User: Which surface of this HEPN domain-containing protein from Anaerolineae does my minibinder cover?

Target: MKESSLLDRIRLELDQAHLYRTRGKEGRARVCARRAAGWAVAVFRQERSGAETHPNAYHQLRWFRKLEDMPIELRKAANRLTTHVTPSHDLPYHEDPLEDAEMIVHALLNELKCG

Starting binder: HMTAEDLAREFERNRERFGRMSPAEKRAFLRRMYRLVEEDGINVLALPDELQMHLAGYMDDKRASED

Folding the sequences together gives this model.
Amino acid sequence: MKESSLLDRIRLELDQAHLYRTRGKEGRARVCARRAAGWAVAVFRQERSGAETHPNAYHQLRWFRKLEDMPIELRKAANRLTTHVTPSHDLPYHEDPLEDAEMIVHALLNELKCG
Amino acid sequence: HMTAEDLAREFERNRERFGRMSPAEKRAFLRRMYRLVEEDGINVLALPDELQMHLAGYMDDKRASED
Repeated sequence: MKESSLLDRIRLELDQAHLYRTRGKEGRARVCARRAAGWAVAVFRQERSGAETHPNAYHQLRWFRKLEDMPIELRKAANRLTTHVTPSHDLPYHEDPLEDAEMIVHALLNELKCG
Repeated sequence: HMTAEDLAREFERNRERFGRMSPAEKRAFLRRMYRLVEEDGINVLALPDELQMHLAGYMDDKRASED
């Protein structure tokens, strides 16, 4: 899949996350946001090492949160996005998962543009 | 004791039938899967993205109907 196609997919997922939120579909919004962040990490990882790994967003974000050379704010966002949640919808933190996902996406897309 | 991988396989085994289910049947199916998630402490984030979306949708719709 072309890089430009992946970037379009990432933007689509973020747009869908915001659309779902506008419609009150918070659970769906969170899934879309995590997918967008996961794809951004996957592209970043492929560009850095050339190895493709597990496509699941959870696994990508777990890999990313261990990178000690990344800004602490991005690592915290990834950690929150990979925190086990119950089906009750309540998050154990107050930070917005859509904002966390956008922070990761924007930071990693800027890295790709500059590289 | 069911794992996320077991639940994913259960969904895969029922994929074609799930696609033919009525909305009420889908809700009942997803309710049963959610019960397994709660009973066995399954990490829903480790599930395939498609199943995560279905489960999230089930909970979103349940919340909307409780207004």

Reply: It covers a helical face carrying the target's G27, R28, V31, R34, R35 and Y58, plus the loop from H84 to H89. All structures and binding effects here are computed, so however plausible, they remain unmeasured.

User: What does mutating the binder with Y34M and N43S do?

Reply: Y34, in helix 2, rests on target P87, while loop residue N43 hydrogen-bonds to target Y58 and leans on H84. The design ranks worse. M34 finds no lasting partner and S43 only grazes Y58 and H84, so either loss could be responsible.

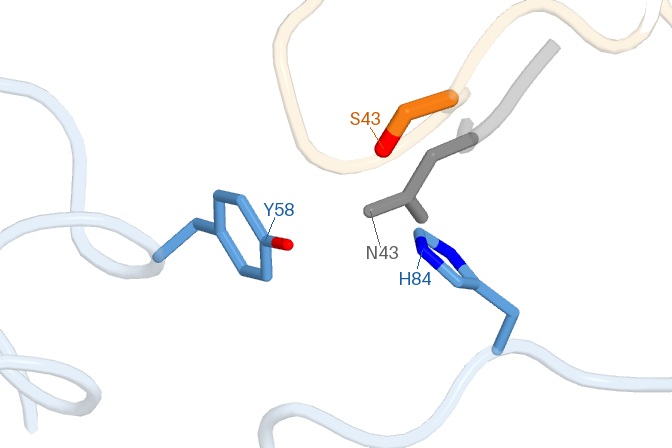
N43S beside target Y58 and H84, with the old side chain gray, the new one orange and target residues blue. Each close-up shows one of several predicted models, with close polar atoms joined by dashes; the description keeps to bonds found in a majority of the models.

User: What about G57S in helix 3?

Reply: G57 hardly reaches target R28. Computed binding stays about level. Serine lies against R28 and hydrogen-bonds to it, perhaps only replacing water. The starting design remains the current lead.

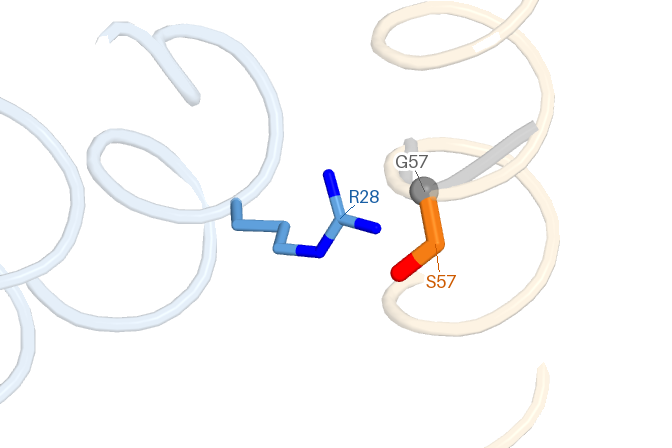
G57S next to target R28.

User: And E38L in helix 2?

Reply: E38 sits against target P87. The design ranks about the same. Leucine keeps that contact, suggesting that the charge matters little here.

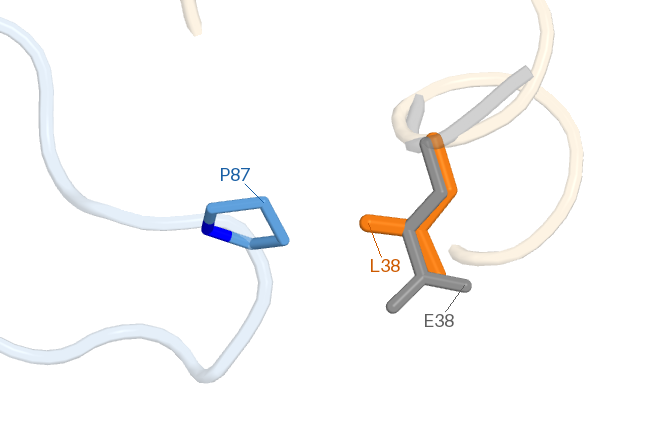
E38L with target P87.

User: How does M53V fare?

Reply: M53, in helix 3, packs against target R28 and V31. The modelled interaction gets much weaker. Valine merely brushes V31 and R35. Short and branched, it probably cannot reach the nonpolar surface that methionine covers.

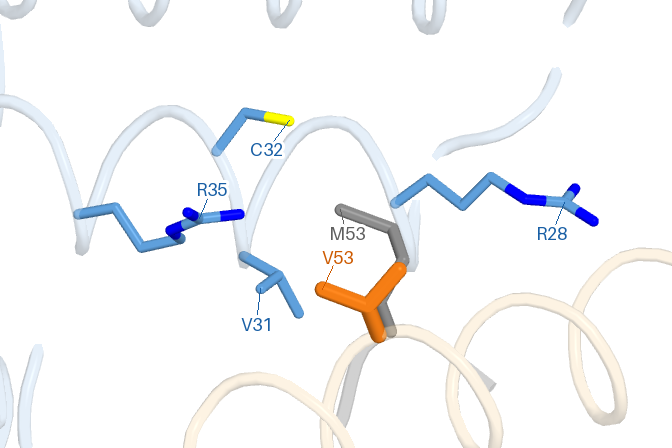
M53V among target R28, V31, C32 and R35.

User: Suppose I combine Y34R, I42L, L47Y and R63Y?

Reply: Y34 touches target P87, the loop backbone at I42 and L47 hydrogen-bonds to target H84 and N56 respectively, and R63 in helix 3 skims S88 through D90. This design scores far below the current lead. No reliable pose emerges, so contacts cannot identify the cause.

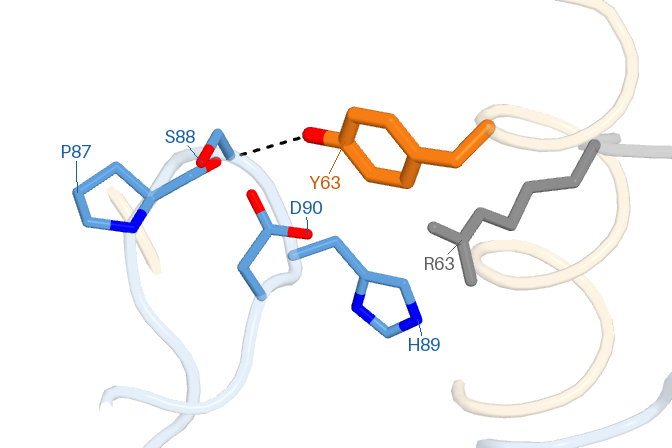
R63Y near target P87, S88, H89 and D90.

User: What about E38R, L45D, M59N and R63P?

Reply: E38 meets target P87, and loop residue L45 nestles among target R34, Y58 and T82. In helix 3, M59 touches target H89, while R63 has only glancing contact. Computed binding goes down. R38 keeps P87, and D45 forms salt bridges with target R30 and R34 but loses T82. N59 and P63 have no steady partners. Burying a charge or putting proline in a helix could cost more than the bridges repay.

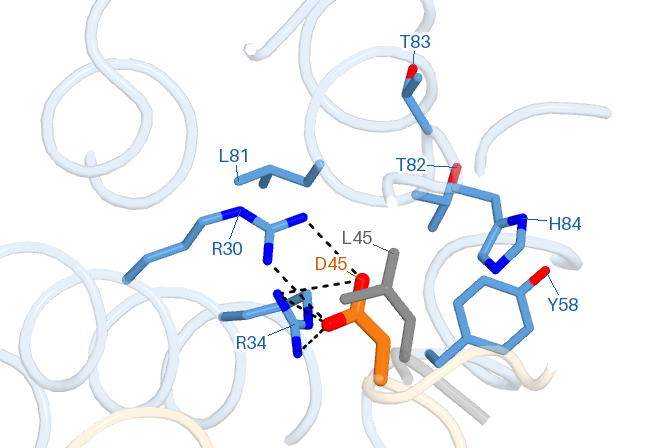
L45D with target R30, R34, Y58 and T82.

User: Does V37I change anything?

Reply: V37, in helix 2, has no persistent target contact. The design scores level with the current lead. Isoleucine reaches target P87, but apparently adds too little to matter.

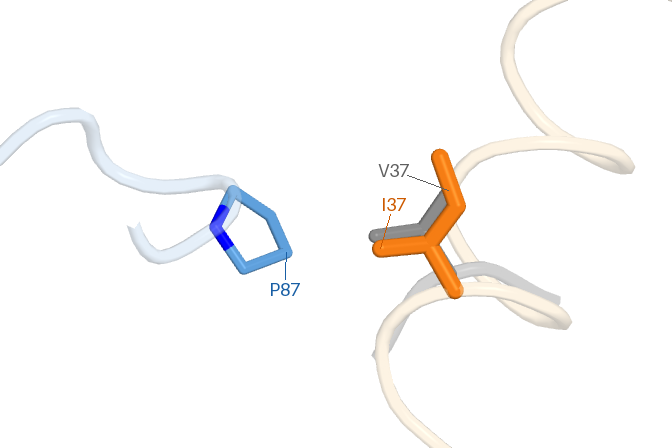
V37I beside target P87.

User: How about L45F with Q52H?

Reply: L45 lies among target R34, Y58 and T82, and Q52 in helix 3 rests on V31. The pair ranks far worse. F45 extends to target T83, H84 and V85, while H52 keeps V31 and hydrogen-bonds to R34. These added contacts don't explain the drop, though the rings may fit awkwardly.

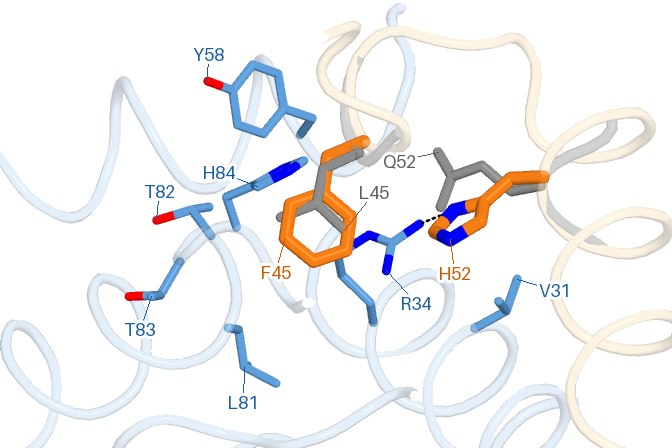
L45F and Q52H with target V31, R34, Y58 and T82.

User: What happens with D60W?

Reply: D60, in helix 3, touches target K25, hydrogen-bonds to the backbone of G27 and R28, and forms a salt bridge with R28. Computed binding goes down sharply. Tryptophan gives all this up to lie on target H89, and binder D61 loses its bridge to K25. A small carboxylate likely suits these backbone NH groups and positive charges as a bulky ring cannot.

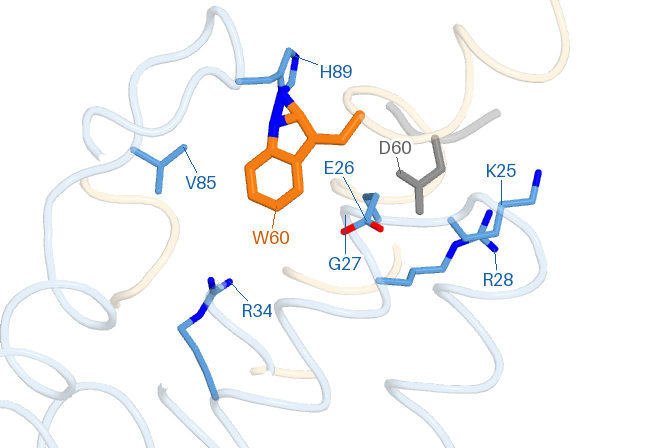
D60W with target K25, G27, R28 and H89.

User: And Y34L, G41H, L45F and R63Y together?

Reply: Y34 contacts target P87, and L45 contacts R34, Y58 and T82. Loop residue G41 scarcely meets target H84, and R63 only skims the same loop. The modelled interaction gets weaker. L34 and H41 hold no steady contact, F45 adds H84 and a backbone bond to N56, and Y63 bonds to the backbone of S88. Binder A46 leaves target Y58. Both designs with F45 lose ground, but neither isolates it.

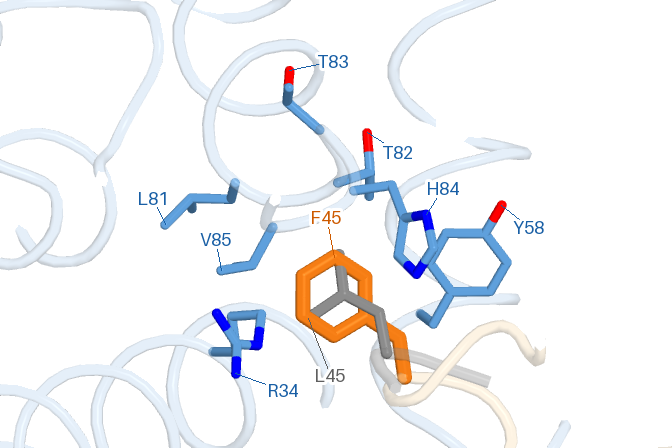
L45F amid target R34, Y58, T82 and H84.

User: What does D49E do?

Reply: D49, in helix 3, lies against target R35. The design ranks better and becomes the current lead. Glutamate keeps R35 and hydrogen-bonds to the backbone of target A57, probably because its extra carbon brings the carboxylate within reach.

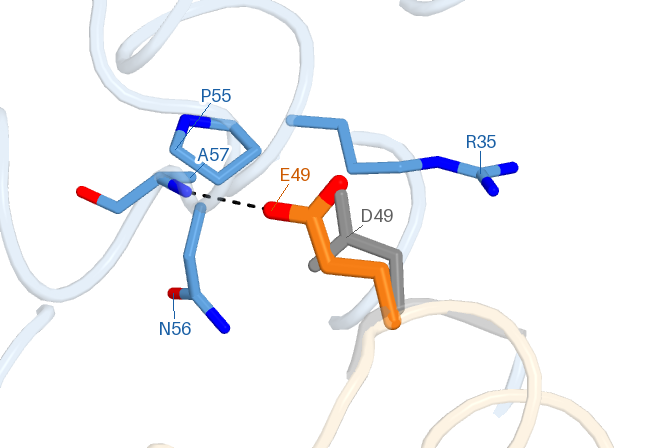
D49E with target R35 and A57.

User: From there, what about Y34T, A46R, H54L and G57A?

Reply: In the current lead, Y34 packs against target P87 and bonds to its backbone, and loop residue A46 touches Y58. H54 in helix 3 has no steady partner, and G57 grazes target R28. Computed binding goes up, so all four carry forward. T34 keeps P87, R46 keeps Y58, A57 settles against R28, and L54 makes no lasting contact.

The binder's loop also changes partners: N43 and V44 bond to the backbone of target V85, while the bonds from I42 to H84 and N43 to Y58 disappear. This backbone pairing may help, as may alanine's preference for helices, but no single mutation can be credited.

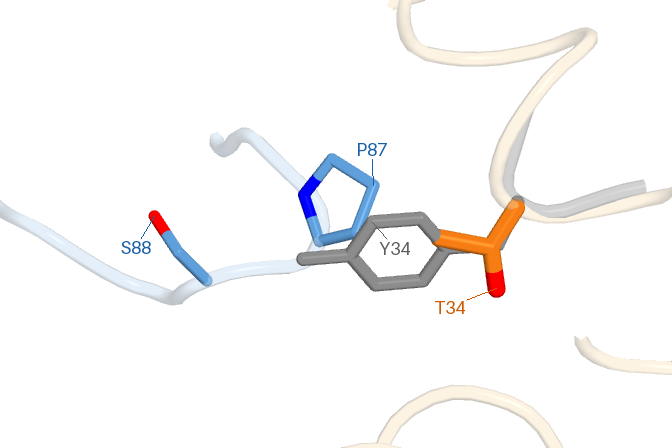
Y34T near target P87 and S88.

User: How does E38V do on that background?

Reply: E38 still rests on target P87. The modelled interaction is essentially unchanged. Valine touches P87 too, so the contact seems undemanding about side chain type.

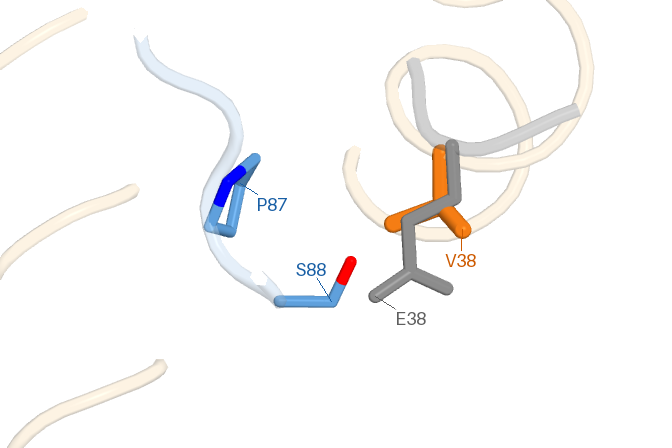
E38V near target P87 and S88.

User: What about V37A and E39R in helix 2?

Reply: V37 now touches target P87, while E39 has no stable target contact. The pair scores above the current lead and replaces it. A37 retains P87 and R39 remains unengaged. Elsewhere, binder E38 bonds to the backbone of target S88, and the backbones of G41 and N43 bond to target H84. The benefit may be indirect, through better seating of helix 2 and the loop, and could come from either mutation.

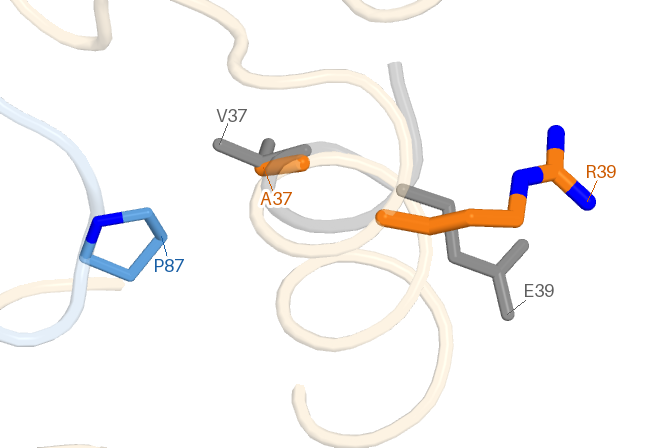
V37A and E39R with target P87.

User: And E38D?

Reply: E38 now combines its contact on target P87 with that bond to S88. The ranking hardly moves, and the current lead stays. Aspartate leaves P87 and hydrogen-bonds to target T86 and S88, apparently an even trade.

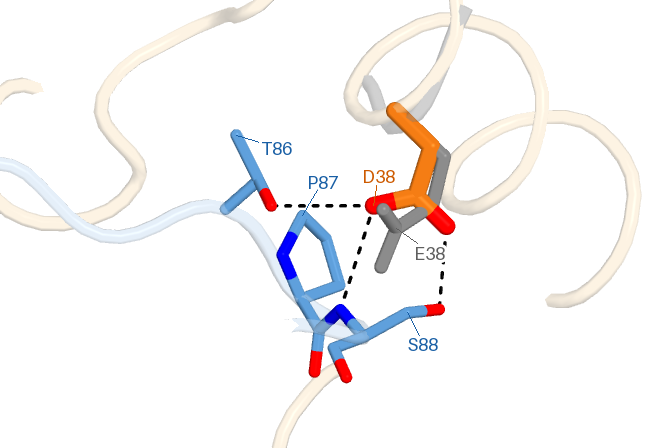
E38D alongside target T86, P87 and S88.

User: What follows from R63E?

Reply: In the current lead, R63 hydrogen-bonds to the backbone of target S88. The modelled interaction becomes far weaker. The binder shifts, E63 forms a salt bridge with target R34, and binder E38 and L45 lose their holds on S88 and V85. Glutamate cannot donate a hydrogen bond to a backbone carbonyl, and the reversed charge may favor a poorer placement.

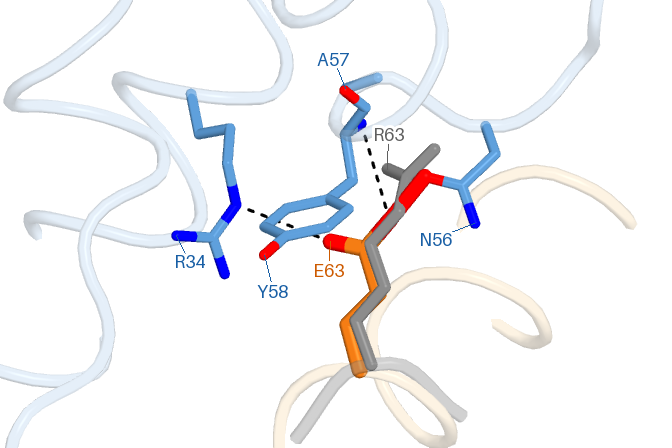
R63E with target R34, N56, A57 and Y58, the earlier binder overlaid on the variant's pose.

User: What about V44E in the loop?

Reply: V44 pairs backbone to backbone with target V85 and lies along V85, T86 and P87. Computed binding holds roughly steady. Glutamate preserves these contacts and adds a salt bridge with target R34, while binder T34 and E38 slip off P87. Gains and losses may cancel, so V44 stays.

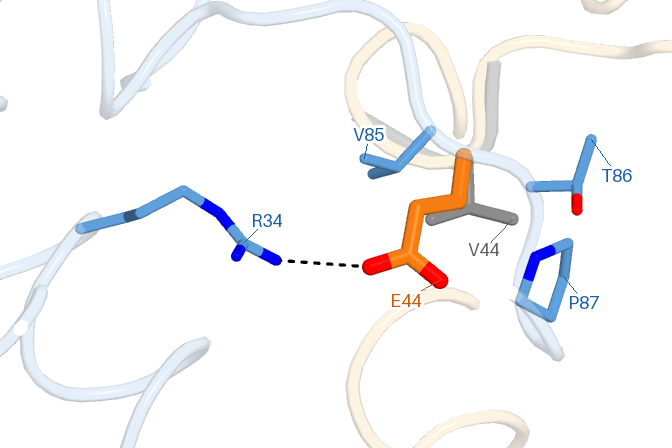
V44E with target R34, V85, T86 and P87.

User: How do I42L, L45A, E49R and A56R fare together?

Reply: I42 brushes target H84 through T86, and L45 sits among R34, Y58, T82 and V85. E49 bonds to the backbone of target A57, and A56 in helix 3 lies against G27. The design ranks far worse. Without a trustworthy pose, the cause is uncertain, but shrinking L45 and adding arginines opposite an arginine-rich surface are both suspects.

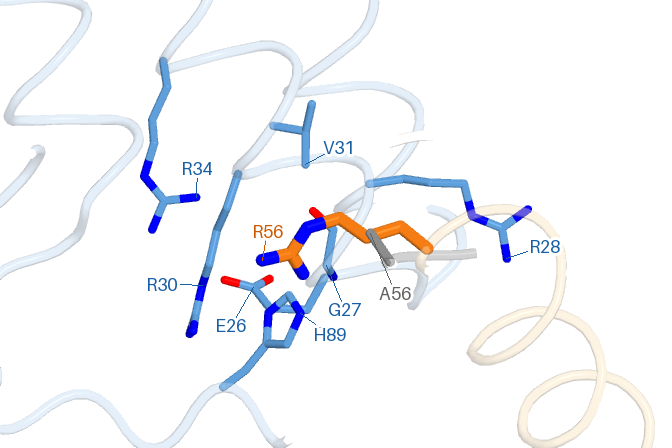
A56R near target G27, R28, R30 and V31, the variant overlaid on the earlier design's pose.

User: Which design comes out best overall?

Reply: The one carrying Y34T, V37A, E39R, A46R, D49E, H54L and G57A. It ranks far better than the start, and its interface is predicted with confidence.

Final binder: HMTAEDLAREFERNRERFGRMSPAEKRAFLRRMTRLAERDGINVLRLPEELQMLLAAYMDDKRASED

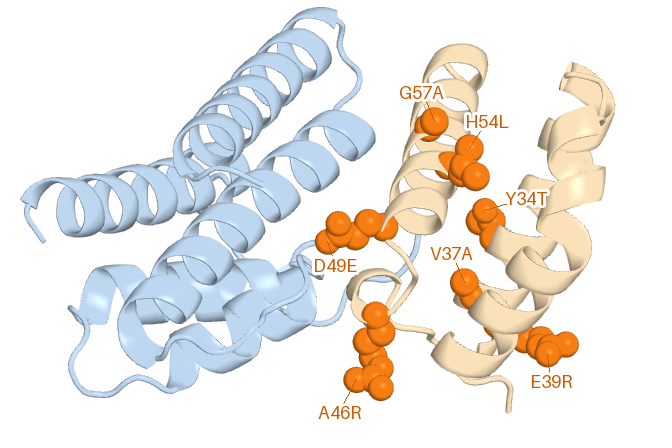
The whole final complex, with the target pale blue, the binder pale orange and side chains that differ from the start as orange spheres.

User: So what does this target want from a binder?

Reply: On helix 3, the predictions favor a small acid at binder position 60 for target G27 and R28, a long nonpolar side chain at 53 for R28 and V31, and glutamate at 49 to reach the backbone of A57. Arginine at 63 suits the backbone of target S88.

In the binder's loop, they favor backbone hydrogen bonds to target H84 and V85, with leucine at 45 among R34, Y58 and T82, although that leucine is only ever replaced alongside other mutations. Binder positions 37, 38 and 44, around target P87, tolerate more variety.

The predictions argue against valine at 53, tryptophan at 60 and glutamate at 63. An added hydrogen bond or salt bridge does not by itself raise computed binding, so the existing anchors are worth preserving.